# A nanobody against an aphid DUF4806 domain-containing protein

The starting design is a 117-residue nanobody (VHH) that meets its target, a DUF4806 domain-containing protein from Aphidinae, mainly through CDR2 and CDR3. All structures and binding effects here are model predictions, and experiments might show otherwise.

Target sequence: MSADCPLPIDNEIDLNILEDKTLGDLKFKNNLIHELSCVGGKHLKAAVKRIMSKLFTNSFLSMFSFSGKKGKKKFCDLFILPIILKSIKKQLKFKNTSDHEIEEPIKIYLAQAPFADKNKK

Starting nanobody: QVQLVESGGGLVQSGDSLRLSCTASGRDFIIFGMGWYRQAPGKRRELVADIAGYGRTDYADSVKGRFTISRDNTKDTVYLQMNSLKPEDTAVYYCNARRTSLDLDYWGKGTQVTVSS

Modelled complex:
């Protein structure tokens, strides 16, 4: 993982840096997809949870909803979303999983993020 | 700084089609998500259609199947194709450009669409 883009992301500045690197640096983008494809997970929901927790703190994600309703920031606007989708589909057992199927556990993870700090350790 | 100029509005009859265009200038267009919003008299501004920088589209339920958003990154332009127009589609239509990671949000001055029955 690159030292130039620390994970998990907990602020807007680091989010912008991550997005800029995924747009402008193909080596960084491909390495990130590979790293995220390797986090494991027995089921789709578990794999998505592991990717999301590696990328973002729950406190930062509490500012987002998937579609950006009710004043929240729009997660599906982020250039990181297609990277997450590709990372899941790179895994053989999820190769044929639709975008919609992957997005559903992302939506759930975002909805739960405001409450997740109660789940310490 | 981004400037947005809408065009293509007008007066049409129910069932007609219109195509709105919005041209962006000032900054690298591809880093922005683009959207169309509308505001009818006495109502709040509402999302109509939305297109992310990477291409994902989303639509309000009321326009799904009738409206299509698209973008041409070589012309820094976003389009709204509006088919099967209804009187309830009457509104001022606003173009929006946003970069969520920078909390940036830019708006055009709007173009009027009026659909008579």
């Amino acid at each position: 993982m690159s030292a130039d883009c620390p994970l998990p992301i907990d602020n807007e500045i680091d989010l912008n840096i991550l997005e800029d690197k995924t747009l402008g640096d193909l080596k960084f983008k491909n390495n990130l997809i590979h790293e995220l494809s390797c986090v494991g997970g027995k089921h789709l929901k578990a794999a998505v949870k592991r990717i999301m927790s590696k990328l973002f703190t729950n406190s930062f994600l509490s500012m987002f909803s998937f579609s950006g309703k009710k004043g929240k920031k729009k997660f599906c606007d982020l250039f990181i979303l297609p990277i997450i989708l590709k990372s899941i589909k790179k895994q053989l057992k999820f190769k044929n999983t639709s975008d919609h199927e992957i997005e559903e556990p992302i939506k759930i993870y975002l909805a739960q993020a405001p409450f997740a700090d109660k789940n310490k350790k | 700084q981004v400037q947005l100029v809408e065009s293509g509005g007008g007066l049409v009859q129910s069932g007609d089609s219109l195509r709105l265009s919005c041209t962006a200038s000032g900054r690298d267009f591809i880093i922005f998500g683009m959207g169309w919003y509308r505001q009818a008299p006495g109502k709040r501004r509402e999302l109509v259609a939305d297109i992310a920088g990477y291409g994902r589209t989303d639509y309000a339920d009321s326009v799904k199947g009738r409206f299509t958003i698209s973008r041409d990154n070589t012309k820094d332009t976003v389009y709204l194709q509006m088919n099967s127009l209804k009187p309830e589609d009457t509104a001022v239509y606003y173009c929006n450009a946003r970069r969520t990671s920078l909390d940036l949000d830019y708006w055009g001055k709007g173009t009027q669409v009026t659909v008579s029955s």

Numbering is sequential along each chain and follows no antibody scheme. In CDR2, Tyr54 lies along target residues Cys76 to Phe79 and Pro82, Arg56 reaches target Glu103, and Asp50 and Asp58 pair with target Lys74. CDR3 spans a polar surface that includes target Asn16, Glu19, Asp20, Lys73 and Asp77.

Each candidate is built on and compared with the parent, the best design up to that point. Substituted residues always belong to the binder, and the partners they touch belong to the target.

## CDR3 and the contacts near Phe79

The first candidate has asparagine in place of Gly53, which grazes target Phe79, and arginine in place of Ser101, which touches Leu15 and hydrogen-bonds to Asn16 and Glu19. Per the model, the pair probably impairs recognition severely. No reliable binding arrangement emerges, so neither substitution can be singled out.

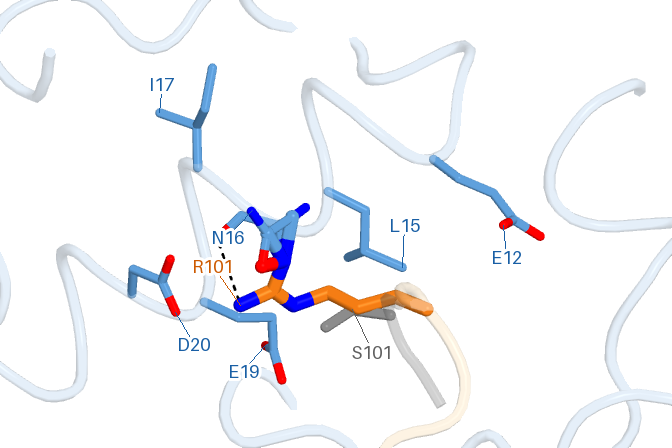
Arginine in place of Ser101 near target Leu15, Asn16 and Glu19, with the old side chain gray, the new one orange and target residues blue. In every panel, a dashed line is a polar contact in that particular model; a bond that most other predictions lack is treated as absent in the text.

The binder is next changed by lysine in place of Thr100, which rests against target Lys73 and Leu78 and hydrogen-bonds to Asp77. A large impairment of binding is predicted, and the model cannot place the nanobody with any certainty. A long cationic side chain may fit poorly beside target Lys73 and Lys74, where threonine offers a compact hydrogen-bonding group.

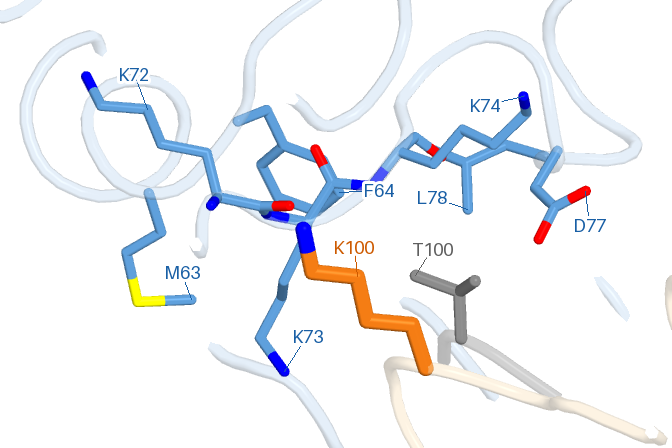
Lysine in place of Thr100, laid onto the parent's pose near target Lys73, Asp77 and Leu78.

Serine in place of Ile30 removes a CDR1 side chain that only brushes target Phe79. The target is expected to find this candidate a tighter partner, and it becomes the parent. Ser30 has no lasting contact, but neighbouring Ile31 now lies against Phe79, so the benefit may come from letting the loop settle.

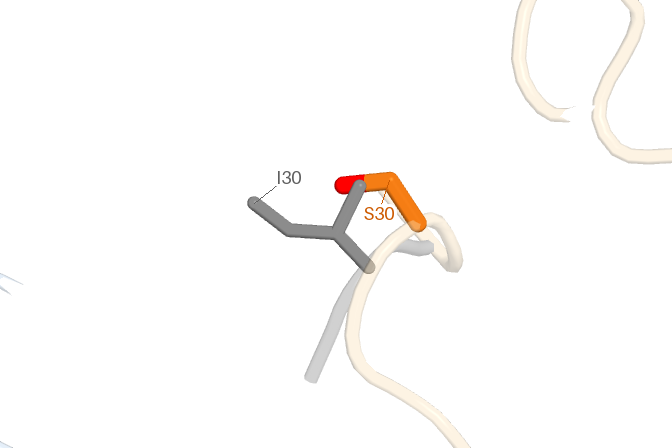
Serine in place of Ile30, with no target residue close enough to be drawn.

## CDR2 around Cys76

One candidate combines serine in place of Asp50, which forms a salt bridge with target Lys74 but sits near the like-charged Asp77, with tyrosine in place of Arg56, which touches Phe66 and Cys76 and pairs with Glu103. The predicted outcome is a loss of affinity. Ser50 hydrogen-bonds to Lys74 and Tyr56 keeps Phe66 and Cys76, but both salt bridges disappear, which may account for the loss.

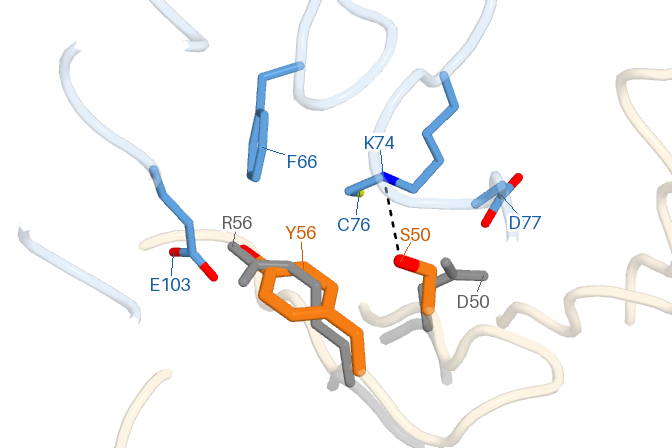
Tyrosine in place of Arg56 and serine in place of Asp50, near target Phe66, Lys74, Cys76 and Glu103.

Another pairs tyrosine in place of Arg56 with threonine in place of Gly53, the residue skimming target Phe79. Modelled affinity is about maintained, and the parent stays. Thr53 meets Phe79, and Tyr56 touches Phe66, Cys76, Glu103 and Lys107. Binder Tyr54 gains Leu81 and Leu85 but loses Asp77 and its hydrogen bond to the Cys76 backbone, so gains and losses may cancel.

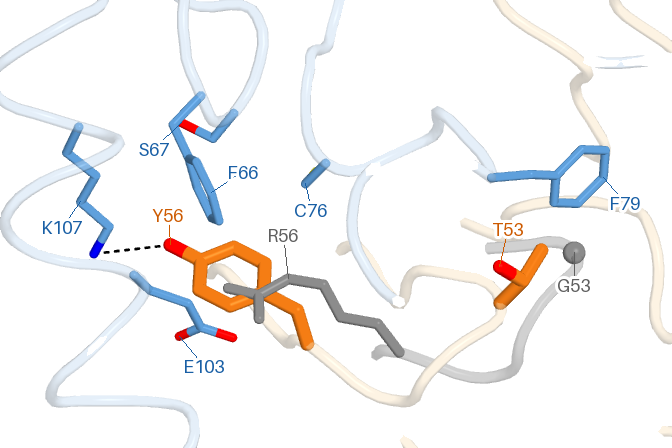
Tyrosine in place of Arg56 and threonine in place of Gly53, near target Phe66, Phe79, Glu103 and Lys107.

## CDR1, CDR3 and the helix from Glu12 to Leu23

Leucine in place of Ile31, which contacts target Leu23 and Phe79, comes with asparagine in place of Asp103, which pairs with Lys73 but lies near Glu12. Per the model, this probably enhances recognition, and both substitutions carry forward. Leu31 touches its partners only lightly, while Asn103 rests against Glu12 and hydrogen-bonds to Lys73. Relief of repulsion from Glu12 is a plausible reason, though neither change is tested alone.

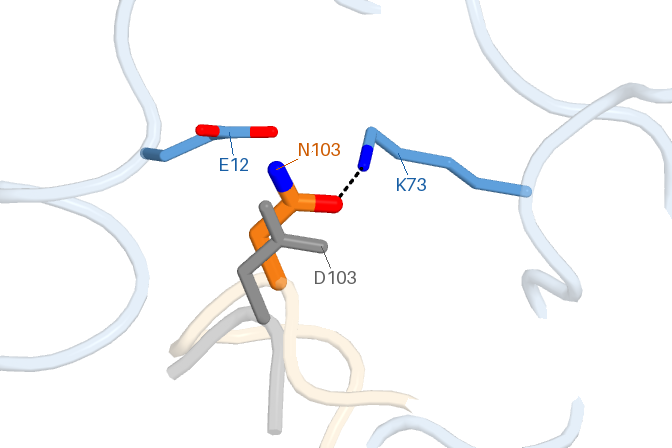
Asparagine in place of Asp103, near target Glu12 and Lys73.

The binder is then changed by asparagine in place of Ala52, which hardly reaches target Cys76, and tyrosine in place of Leu102, which leans on Asn16. Essentially no net effect on binding is predicted, and neither is kept. Asn52 hydrogen-bonds to the Cys76 backbone and Tyr102 to Asp20. These gains are perhaps offset as binder Tyr54 loses its packing with Cys76, and Thr100 with Leu78.

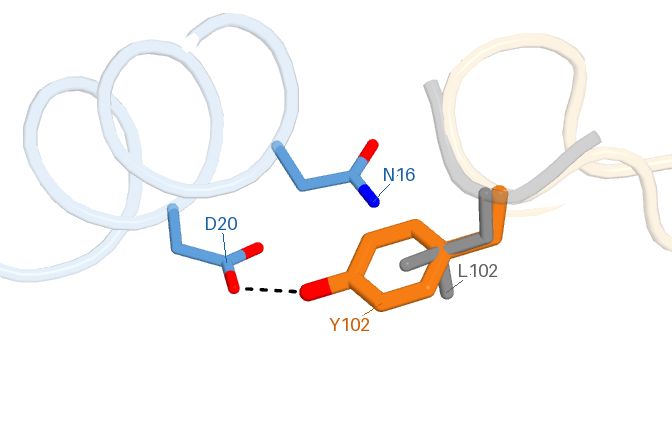
Tyrosine in place of Leu102, near target Asn16 and Asp20.

## CDR2 from Cys76 to Lys107

Histidine in place of Gly53 puts a ring where the binder just grazes target Phe79. The target is expected to find this a much looser partner. His53 meets Asp77 and Phe79, but binder Tyr54 loses its hold on Cys76 and Phe79, backbone hydrogen bond included. In this parent, the new ring seems to displace its neighbour.

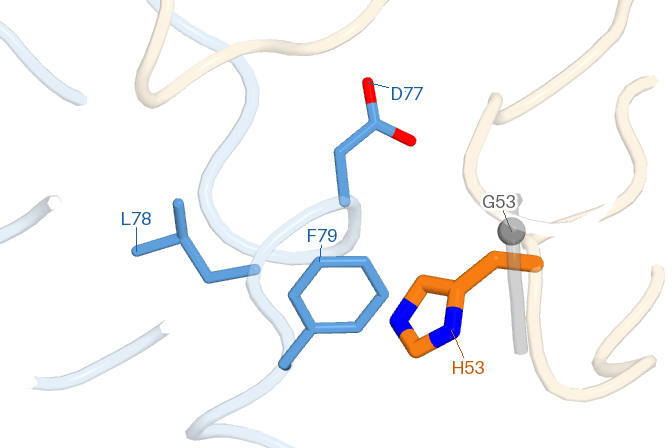
Histidine in place of Gly53, near target Asp77, Leu78 and Phe79.

Tyrosine in place of Arg56, the partner of target Phe66, Cys76 and Glu103, now accompanies lysine in place of Leu102, which touches Asn16. The predicted outcome is a gain of affinity, making this the parent. Tyr56 keeps Phe66 and Cys76 and hydrogen-bonds to Lys107, while Lys102 hydrogen-bonds to Asn16 and forms a salt bridge with Asp20. Binder Tyr54 gives up Phe79 and the Cys76 backbone bond and gains Leu81. The charge pairing with Asp20 may matter, since earlier Tyr56 candidates show no gain, but it is not isolated.

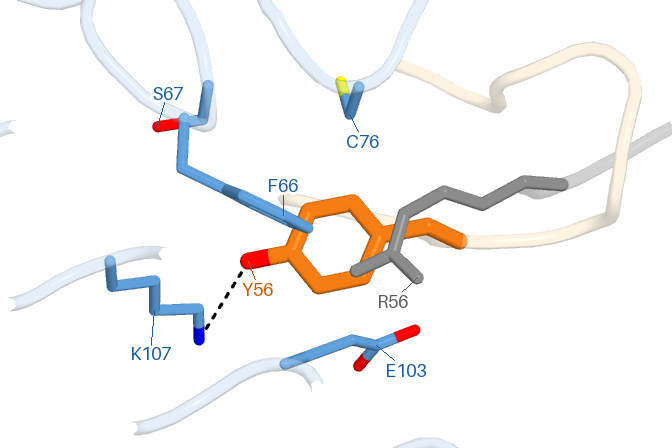
Tyrosine in place of Arg56, near target Phe66, Cys76, Glu103 and Lys107.

Histidine in place of Gly53 is tried on this parent, where the glycine has no persistent target contact. Modelled affinity improves, and His53 is kept. It lies against Asp77, Phe79 and Pro82 and hydrogen-bonds to the Leu78 backbone. The same substitution thus has opposite predicted effects in two backgrounds, probably because binder Tyr54 has already moved off Phe79 and left room.

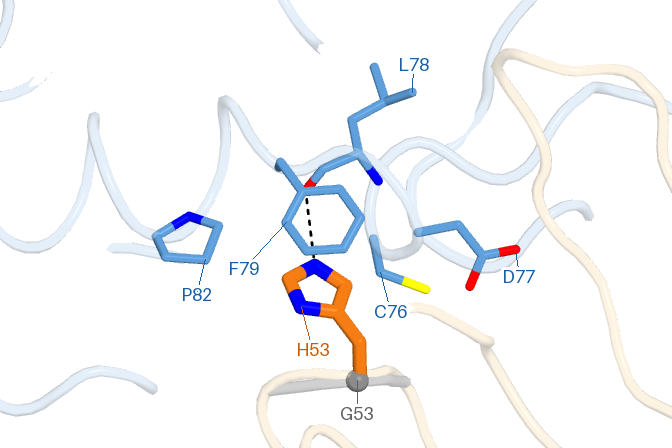
Histidine in place of Gly53, near target Asp77, Leu78, Phe79 and Pro82.

Arginine in place of Tyr54 replaces a ring that now touches target Cys76, Leu81, Pro82 and Leu85 and hydrogen-bonds to Glu103. Per the model, this probably impairs recognition greatly. Arg54 keeps only Pro82 and finds a salt bridge with target Asp99, while binder His53 loses Pro82 and its Leu78 bond. A charge pair appears to be a poor trade for covering this hydrophobic patch.

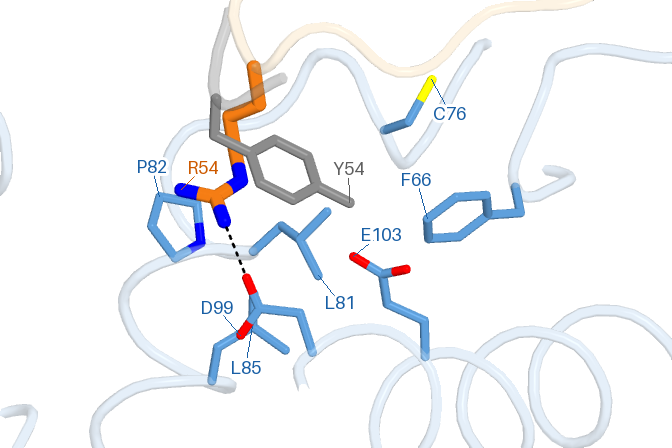
Arginine in place of Tyr54, near target Leu81, Pro82, Leu85 and Asp99.

## The polar and aromatic contacts of the three loops

The binder is changed by glutamine in place of Ser101, which in this parent touches target Leu15 and Glu19. Enhanced binding is predicted, and the candidate becomes the parent. Gln101 hydrogen-bonds to Glu12, Asn16 and Lys73 and rests on Leu78, while binder Asn103 gives up its bonds to Glu12 and Lys73. A neutral amide can both donate and accept hydrogen bonds, which probably suits this mix of charges.

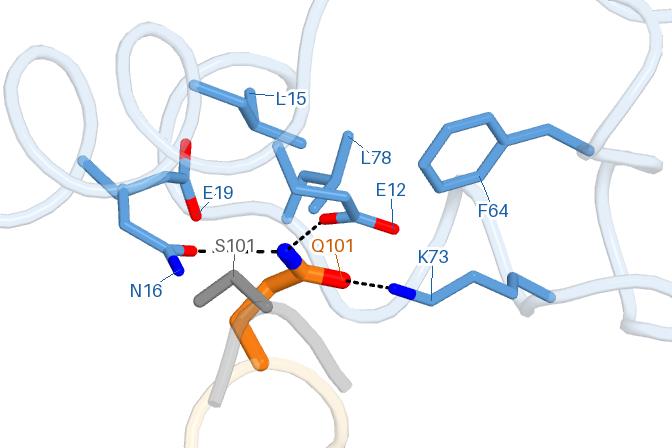
Glutamine in place of Ser101, near target Glu12, Asn16, Lys73 and Leu78.

Tryptophan in place of Tyr56, which touches target Phe66, Cys76 and Glu103 and bonds to Lys107, is combined with lysine in place of Arg98, which lies against Lys74 and pairs with Asp77. The target is expected to find this a far looser partner. Trp56 adds Ser67 but loses Glu103 and the Lys107 hydrogen bond, and Lys98 holds no stable contact. Either change could be responsible.

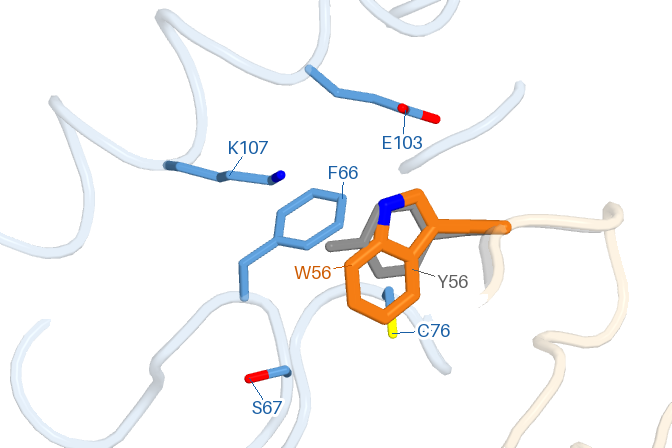
Tryptophan in place of Tyr56, near target Phe66, Ser67, Cys76 and Lys107.

Histidine in place of Tyr54 puts a smaller ring against target Cys76, Leu81, Pro82, Leu85 and Glu103. The predicted outcome is a loss of affinity. His54 retains Cys76, Leu81 and the Glu103 hydrogen bond but misses Pro82 and Leu85. Its smaller loss compared with arginine fits the idea that hydrophobic coverage matters here.

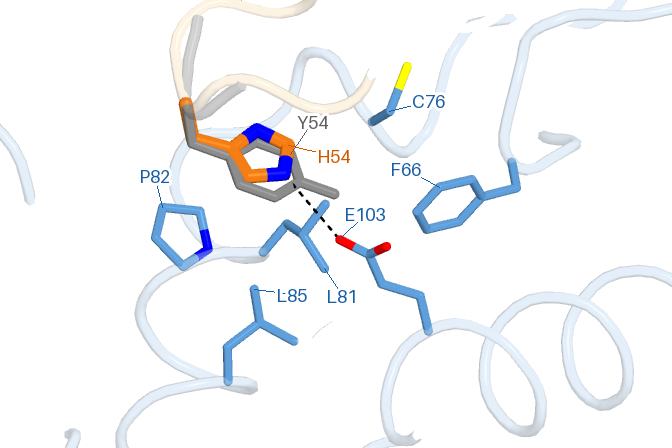
Histidine in place of Tyr54, near target Cys76, Leu81, Pro82, Leu85 and Glu103.

Valine in place of Tyr56 shortens the side chain that spans target Phe66, Cys76, Glu103 and Lys107. Modelled affinity worsens sharply. Val56 reaches only Phe66 and Cys76, suggesting that the position needs both length and a polar tip.

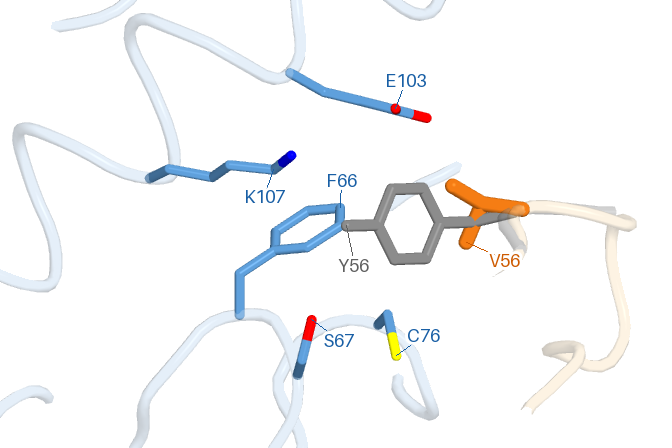
Valine in place of Tyr56, near target Phe66, Cys76, Glu103 and Lys107.

Phenylalanine in place of Ala52, which sits against target Cys76, comes with asparagine in place of Gln101, the partner of Glu12, Asn16, Lys73 and Leu78. Per the model, recognition is probably much impaired. Phe52 touches Ser67, Lys74, Cys76 and Asp77, while binder Tyr56 loses its packing with Lys107. Asn101 keeps Asn16 but trades its other partners for Leu15 and Glu19. Crowding in CDR2, the shorter amide or both may be responsible.

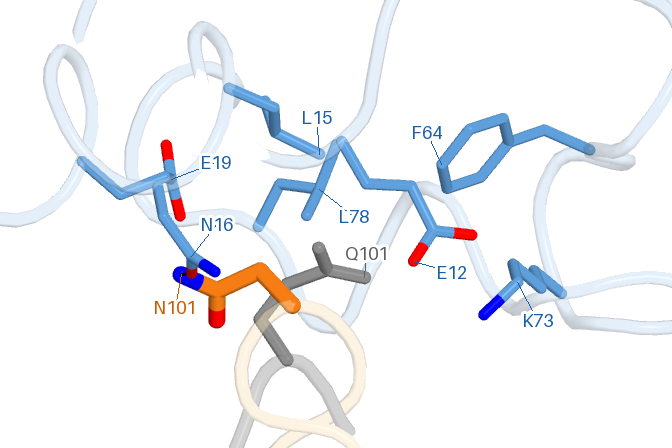
Asparagine in place of Gln101, near target Glu12, Leu15, Asn16, Glu19 and Lys73.

The binder is changed by methionine in place of Leu31, which rests on target Phe79. Little or no net effect on binding is predicted, so leucine stays. Met31 also reaches Leu23, but that contact apparently adds little.

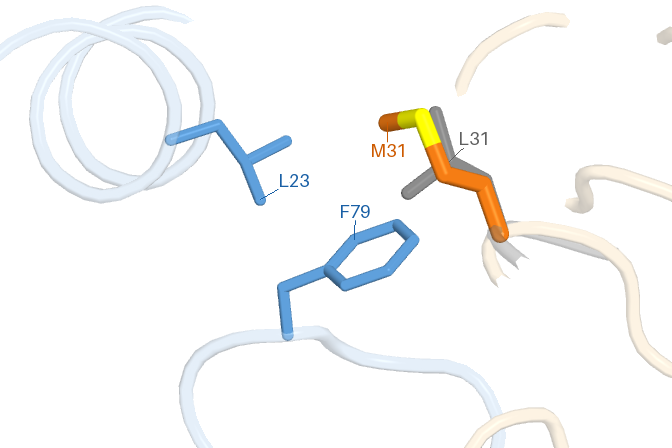
Methionine in place of Leu31, near target Leu23 and Phe79.

## The resulting interface

The best design is the parent that introduces Gln101, and it also carries Ser30, Leu31, His53, Tyr56, Lys102 and Asn103. Its interface is modelled with confidence, and its predicted binding is far better than that of the start.

Final nanobody: QVQLVESGGGLVQSGDSLRLSCTASGRDFSLFGMGWYRQAPGKRRELVADIAHYGYTDYADSVKGRFTISRDNTKDTVYLQMNSLKPEDTAVYYCNARRTQKNLDYWGKGTQVTVSS

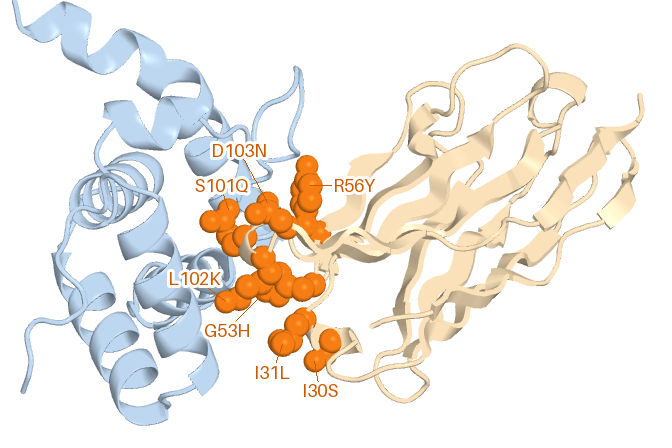
The whole final complex, with the target pale blue, the binder pale orange and side chains that differ from the start as orange spheres.

## What the target wants from a binder

In CDR2, the predictions favor tyrosine at binder position 54, covering target Leu81, Pro82 and Leu85, and at 56, stretching from Phe66 to Lys107. Histidine at 53 fills the space by Phe79, but is favored only in the background where Tyr54 has moved aside. Alanine suffices at 52.

In CDR3, the predictions favor polar side chains matched to their partners: Arg98 and Thr100 at target Asp77, Gln101 among Glu12, Asn16 and Lys73, and Lys102 at Asp20, with neutral Asn103 alongside. Support for positions 98, 102 and 103 comes only from paired substitutions. In CDR1, serine is favored over isoleucine at 30, and leucine or methionine at 31 serves against target Phe79.

The substitutions to avoid, by these predictions, are lysine at 100, arginine or histidine at 54, and valine at 56. Extra contacts are no guarantee of better predicted binding, especially when they come at the expense of the CDR2 tyrosines.